Our target was NusB, a transcription antitermination protein from an unclassified gammaproteobacterium: MLVQKGSRKTQSRSAARELLVKAIYQWLIANCTFDFLLDQFKADPEYKVVDQEYFDDLLDSIIKDQDNLNSLISENASRDIRNIDLVGKAILFIGLEELKIKNDIPTKVIINEAIELAKKYGVEDSYKFINAVLDKADLRK

We began with an 88-residue helical minibinder: SEEKEREARERARRQMAIQMESFFNNLKYFRKQGEFVKEEVKELLDRFLEDYEKVYKAFKEGLGADEAVEELERLIEEFFERFEEAIK

The two are predicted to dock like this:
């Protein structure tokens, strides 16, 4: 019997987003390839409990879409992209790419998940900044 | 408040854990490419990775951030001293 607060699929997608923060952070630091990241993260114990197809697909899409994602942040952020902490940038990459390619997920869900990641991992009040960027980008007008 | 400070500390620790994990994984990548590295250097890298992992696990289990940074700095300094000796 599924729990009403979150299906197994919803919870495994939330776990995938958390693991993506780590993967994208590592990529932003080292500029490593998708294949390297995937090989490493498939060996991570946390990978066993995430929605693996969601993780793999979104990670690949984000890496391929880097230039567009950087442009979207630069156009919609109130501060210079160089002054955004890399954890916050990883969260923005996840949210923006989800808004772009995951049309089956409601906008409110995508933004709420990004806010929760920012509350857990971000610098103080970064969730307000992240919310503002995602809302202003308005990718689903 | 004390609750806001605790939450901020927890977030800072989670960010530091991400940074430590990322560095560890990148160093493992470098070690994996070690077919171009002398055997003495491979052994130094393996030892450093093992010691680094111990500090990372201790940090995850509650070791203070300042103490973890001090240990990491010591490990890094020791590694490079031995690395210079190994390549001479």
């Amino acid at each position: 019997m599924l729990v009403q607060k979150g299906s197994r699929k919803t919870q495994s997608r939330s776990a995938a987003r958390e693991l993506l923060v780590k993967a994208i952070y590592q990529w932003l630091i080292a500029n490593c390839t998708f294949d390297f990241l995937l090989d490493q993260f498939k060996a991570d114990p946390e990978y066993k409990v995430v929605d693996q197809e969601y993780f793999d697909d979104l990670l690949d899409s984000i890496i391929k879409d880097q230039d567009n994602l950087n442009s979207l942040i630069s156009e919609n952020a109130s501060r210079d992209i160089r002054n955004i902490d890399l954890v916050g940038k990883a969260i923005l990459f996840i949210g923006l790419e989800e808004l772009k390619i995951k049309n089956d997920i409601p906008t409110k869900v995508i933004i709420n998940e990004a806010i929760e990641l920012a509350k857990k991992y971000g610098v103080e009040d970064s969730y307000k900044f992240i919310n503002a960027v995602l809302d202003k980008a308005d990718l689903r007008k | 408040s004390e609750e806001k400070e605790r939450e901020a500390r927890e977030r800072a620790r989670r960010q530091m854990a991400i940074q430590m994990e990322s560095f560890f994984n990148n160093l493992k990548y470098f070690r994996k490419q070690g077919e171009f590295v002398k055997e003495e250097v491979k052994e130094l890298l393996d030892r450093f990775l093992e010691d680094y992992e111990k500090v990372y696990k201790a940090f995850k289990e509650g070791l203070g951030a300042d103490e973890a940074v001090e240990e990491l700095e010591r490990l890094i300094e020791e590694f490079f001293e031995r690395f210079e000796e190994a390549i001479k």

Its first helix lay across NusB. At one end, binder Arg11, Arg14 and Gln15 hydrogen-bonded to the target backbone from Lys120 to Gly122. In the middle, binder Ile18, Gln19 and Ser22 gathered around target Tyr25, while Glu21 formed a salt bridge with target Lys22. Farther along, binder Asn26 met target Gln26, and Tyr29 rested against target Phe36.

All structures and binding effects here are model predictions, and experiments might show otherwise.

Each step edited the parent sequence, the best design up to that point, and was compared with it.

## Step 1: Positions 15 and 22

Q15I with S22L came out behind in the prediction. Gln15 had hydrogen-bonded to the backbone of target Tyr121, which isoleucine's side chain cannot do, and leucine added bulk beside target Tyr25 and Gln26. With no reliable pose, neither edit could be singled out.

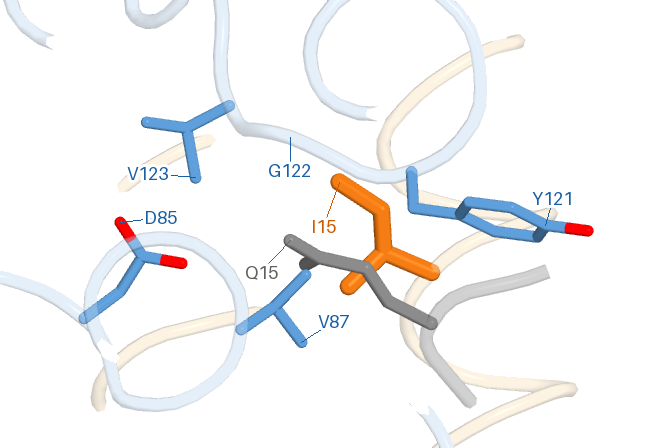
Q15I near target Val87 and Tyr121, with the old side chain gray, the new one orange and target residues blue. Dashes in these pictures mark polar contacts in a single prediction; the text counts only contacts that most of the models share.

## Step 2: Positions 11 and 21

R11V and E21A lowered predicted affinity. Valine gave up the hydrogen bond to target Gly122, and alanine the salt bridge to target Lys22. Either loss might have mattered, but the variant's placement was uncertain.

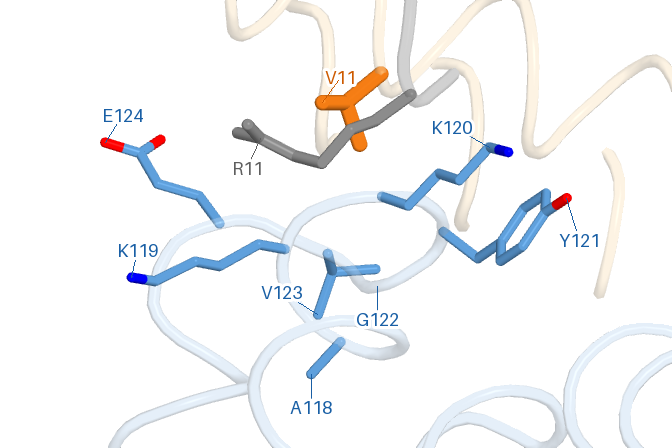
R11V beside target Lys119, Lys120 and Gly122.

## Step 3: Positions 14 and 29

With R14K and Y29L, predicted affinity was far lower. Lysine lacks the broad guanidinium group of Arg14, which had bonded to target Lys120's backbone, and leucine offers target Phe36 no aromatic partner. No convincing pose emerged to separate these possibilities.

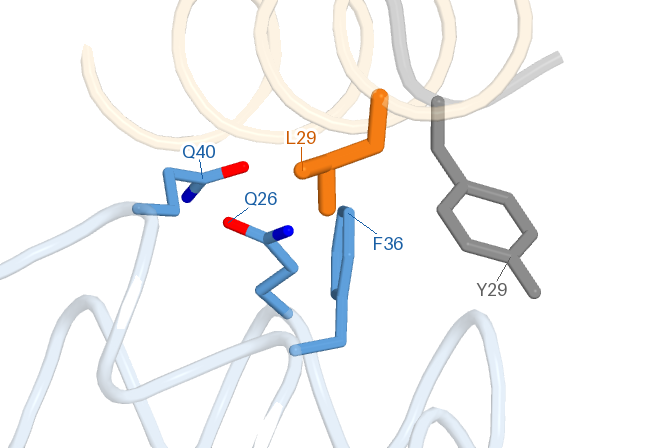
Y29L overlaid on the parent's pose near target Phe36.

## Step 4: Positions 4 and 19

K4E plus Q19E fell far behind in the prediction, without a dependable pose. Lys4 had only grazed target Glu124, while Gln19 lay against target Tyr25. Negative charge may have been unwelcome near the acid, beside the ring, or both.

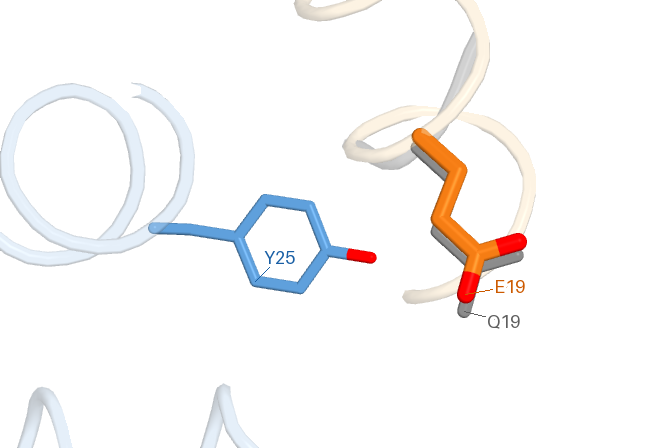
Q19E overlaid on the parent's pose beside target Tyr25.

## Step 5: Position 26

N26M alone gave lower predicted affinity. Asn26 had hydrogen-bonded to target Gln26 and touched target Ala30. The longer methionine may have crowded that surface, although the model could not place the variant firmly.

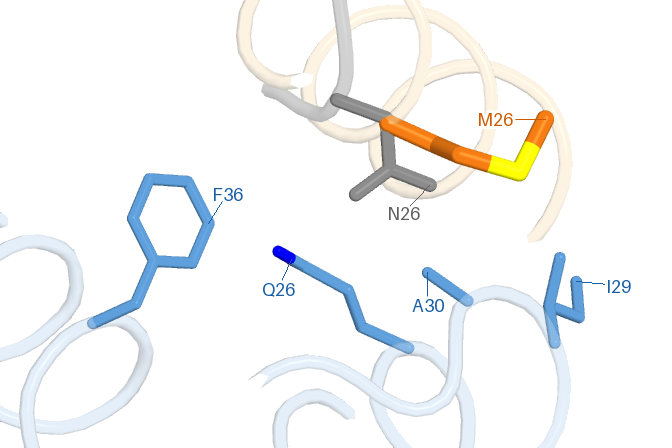
N26M near target Gln26 and Ala30.

## Step 6: Positions 14, 18, 21 and 22

R14Q, I18Q, E21L and S22F together came out far behind in the prediction. They removed two charges, made the hydrophobic contact with target Tyr25 and Tyr121 polar, and replaced a small serine with a ring. The binding mode was unresolved, and no individual cause could be assigned.

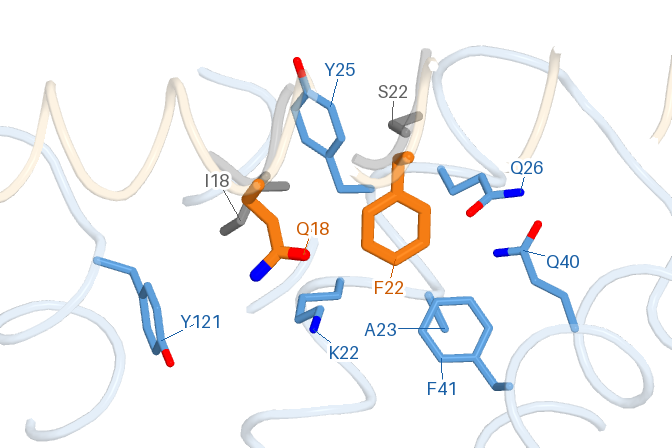
S22F and I18Q overlaid on the parent's pose near target Tyr25, Gln26 and Tyr121.

## Step 7: Position 29

Predicted affinity dropped sharply with Y29F, which removed only a hydroxyl and left no trustworthy pose. Tyr29 had leaned on target Phe36 without an identified hydrogen bond, so the contacts did not explain the loss.

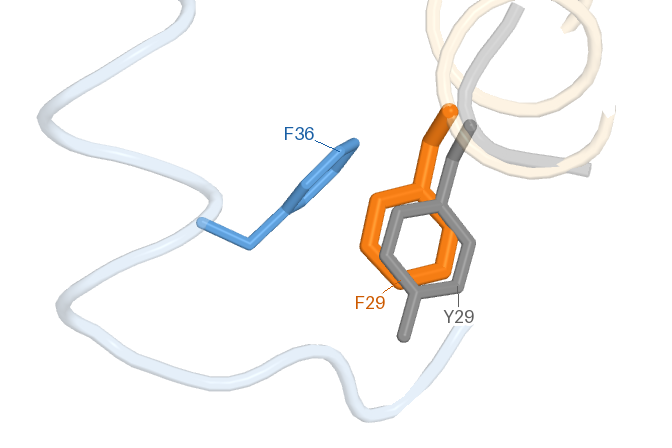
Y29F overlaid on the parent's pose beside target Phe36.

## Step 8: Positions 15 and 22

Q15M with S22G came out ahead in the prediction and became the parent sequence. Met15 gave up glutamine's hydrogen bond but spread across target Val87, Tyr121, Gly122 and Val123. Gly22 only brushed target Tyr25, Gln26 and Ile29. A flexible hydrophobic chain and less bulk at mid-helix were both plausible benefits, though they were not tested separately.

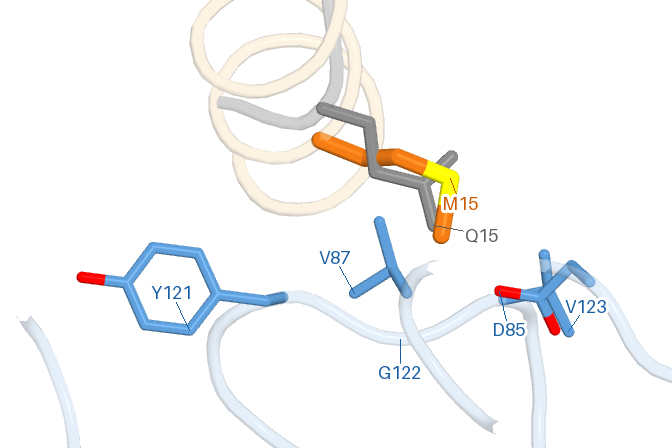
Q15M among target Val87, Tyr121, Gly122 and Val123.

## Step 9: Position 26

N26G raised predicted affinity greatly and was carried forward. Asparagine's hydrogen bonds to target Gln26 disappeared, and glycine made only faint contact there and at target Ala30. Since methionine had fared worse, clearance probably mattered more here than hydrogen bonding, enough to offset glycine's usual cost to a helix.

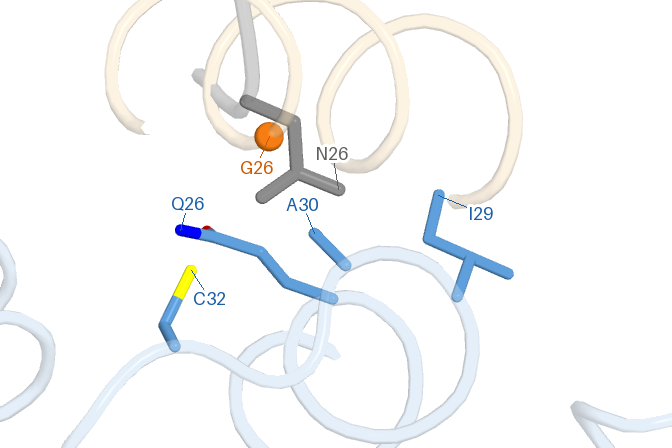
N26G facing target Gln26, Ile29 and Ala30.

## Step 10: Position 19

Q19N left the design far behind in the prediction. The shorter amide kept its contact with target Tyr25 and even added a hydrogen bond to it. However, binder Arg11 lost packing against target Gly122, and Ile18 against target Lys22. Making the new bond may have shifted the helix unfavorably.

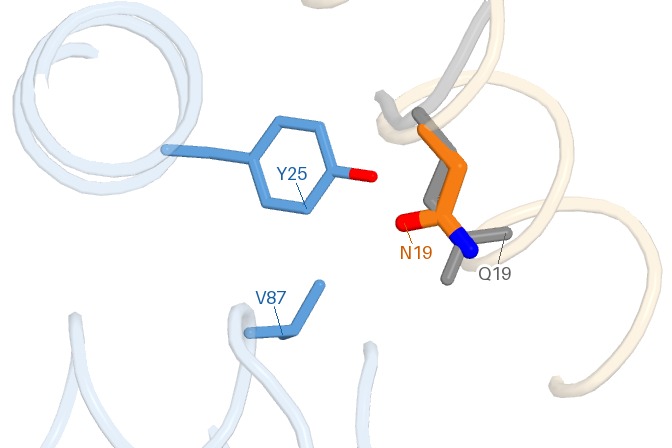
Q19N beside target Tyr25 and Val87.

## Step 11: Positions 19, 42, 58 and 73

Predicted affinity was higher with Q19M, K42N, A58S and E73D, and all four entered the parent sequence. Met19 reached target Val87 as well as Tyr25, a nonpolar setting suited to methionine. Asp73, on the third helix, newly met target Asp85 and bonded to the backbone of Leu86. Positions 42 and 58 made no lasting target contact. The gain belonged to the set as a whole.

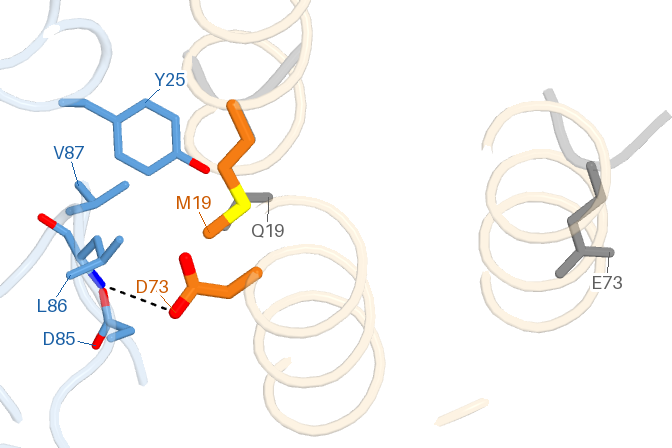
Q19M and E73D near target Tyr25, Asp85, Leu86 and Val87.

## Step 12: Positions 21 and 73

The pair E21Q and D73Y came out behind in the prediction. Neutral Gln21 lost the salt bridge to target Lys22, though it also removed a like charge near target Asp44. Tyr73 traded target Leu86 for hydrogen bonds to Asp85 and the Val87 backbone, while binder Met19 lost Val87. The new bonds apparently did not compensate.

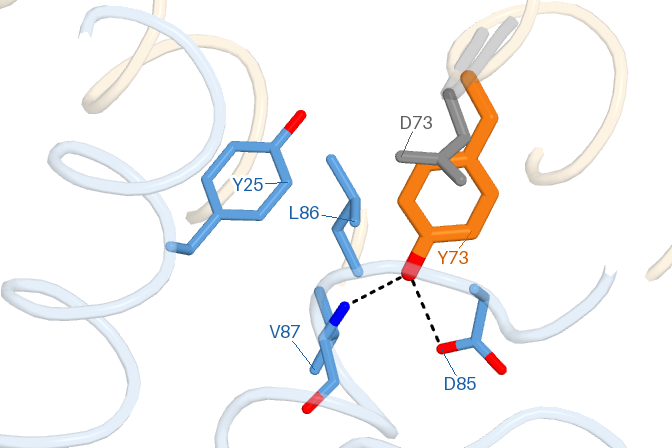
D73Y near target Asp85, Leu86 and Val87.

## Step 13: Positions 18 and 21

I18T and E21A made predicted affinity much lower, and the pose became uncertain. Ile18 had nestled among target Lys22, Tyr25 and Tyr121, where threonine would offer less hydrophobic surface. Alanine again removed the salt bridge, so both edits were suspects.

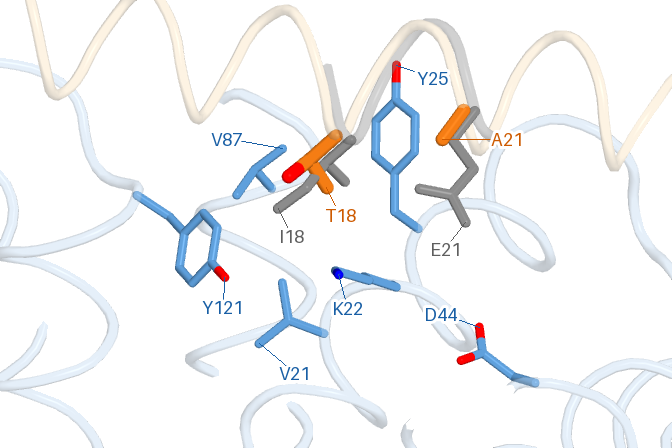
I18T and E21A near target Lys22, Tyr25, Asp44 and Tyr121.

## Step 14: Positions 11 and 73

For R11K with D73E, the prediction was far behind the parent sequence. Lys11 still bonded to target Gly122's backbone and added Ala118's, but Glu73 lost its hold on target Asp85 and Leu86. Binder Met15 also slipped from target Tyr121 and Gly122 toward Asp85. Preserving charge had not preserved the fit.

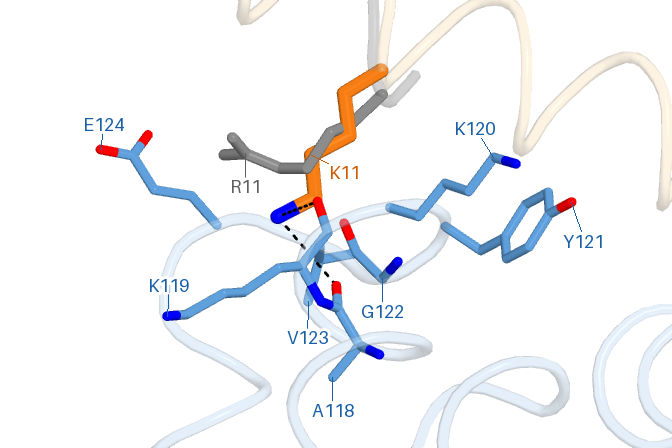
R11K beside target Ala118, Lys120 and Gly122.

## Step 15: Position 14

R14E by itself lowered predicted affinity steeply. Glutamate still touched target Tyr121 but lost the hydrogen bond to target Lys120's backbone. Despite the lysine's positive charge, the relevant partner was probably its carbonyl, which needs a donor such as arginine.

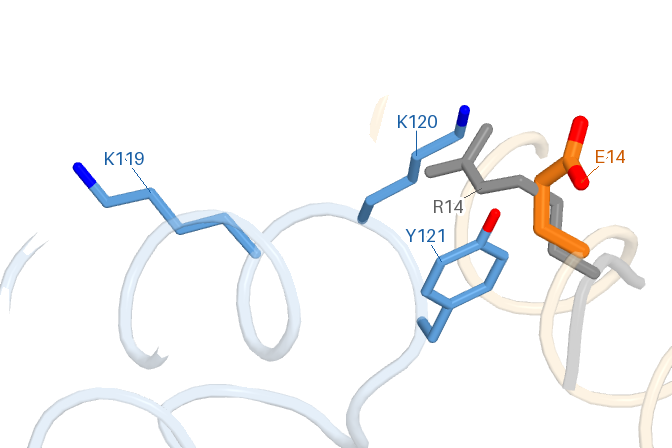
R14E near target Lys119, Lys120 and Tyr121.

## Step 16: Positions 62 and 80

G62S and F80L moved ahead in the prediction and were kept. Ser62, in a loop, gained contact with target Glu124. Phe80 had covered target Ile29 and Ala30, but Leu80 sat clear of NusB. Binder Leu44 took over that patch, and Arg47 bonded to target Ile29's backbone. This suggested a shift toward the second helix, though neither edit could be credited alone.

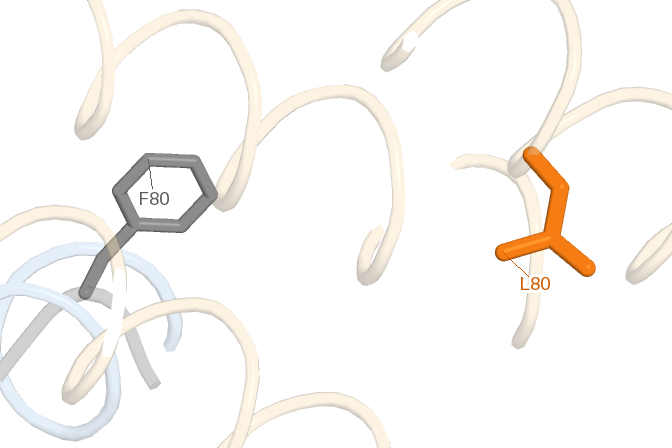
F80L, with the old binder overlaid on the new pose and no target residue close enough to draw.

## Step 17: Positions 29 and 55

With Y29L and V55W, the design trailed far behind in the prediction and could not be placed reliably. Leucine removed the ring lying against target Cys32 and Phe36. Tryptophan may have overfilled the space Val55 occupied beside target Asp85 and Val123.

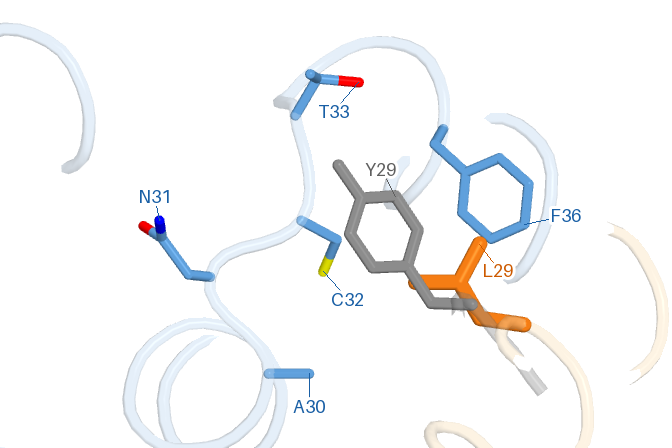
Y29L near target Cys32, Thr33 and Phe36.

## Step 18: Positions 11 and 29

R11K combined with Y29F gave much lower predicted affinity. Lys11 kept the bond to target Gly122 but lost arginine's salt bridge to Glu124 and contact with Lys120. Phe29 retained target Cys32 and Phe36 and added Thr33, while binder Leu44 left target Ile29 and Ala30. Either edit could have contributed.

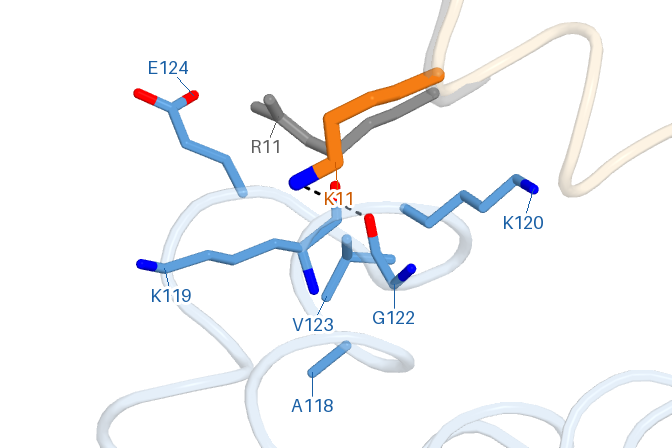
R11K near target Lys120, Gly122 and Glu124.

## What the predictions favored

The best design came from step 16, far ahead of the start in the prediction and with a confidently modelled interface: SEEKEREARERARRMMAIMMEGFFNGLKYFRKQGEFVKEEVNELLDRFLEDYEKVYKSFKESLGADEAVEELDRLIEEFLERFEEAIK

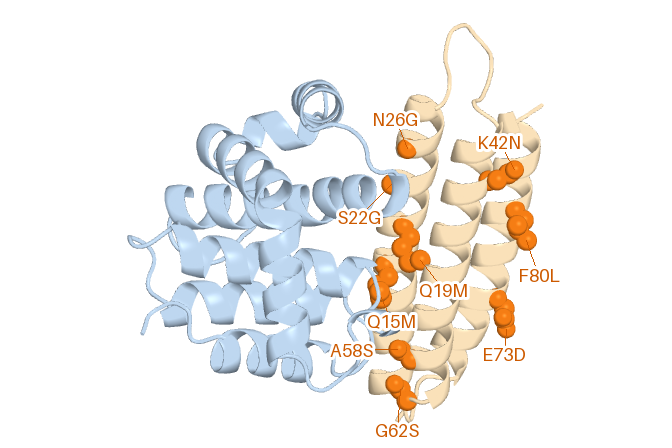
The final complex, with the target pale blue, the binder pale orange and side chains changed from the start as orange spheres.

On the first helix, the predictions favored arginine at 11 and 14, donating hydrogen bonds to the target backbone at Gly122 and Lys120. Hydrophobic Met15, Ile18 and Met19 covered the patch around target Tyr25, Val87 and Tyr121, and Tyr29 lay against target Cys32 and Phe36. Glycine was favored at 26 and, less certainly, at 22.

The second helix completed the interface. Binder Leu44 covered target Ile29 and Ala30, and Val55, Ser58 and Phe59 gathered around target Val123. Binder Arg47, Asp51 and Lys54 supplied hydrogen bonds, although these positions were never varied.

The clearest things to avoid, each tested alone, were glutamate at 14, asparagine at 19, methionine at 26 and phenylalanine at 29. Combined edits also cautioned against bulk at 22 or 55, polar residues at 18, and replacing Arg11 or Glu21. Overall, the predictions favored a close hydrophobic fit with room at mid-helix and long hydrogen-bond donors at its edge.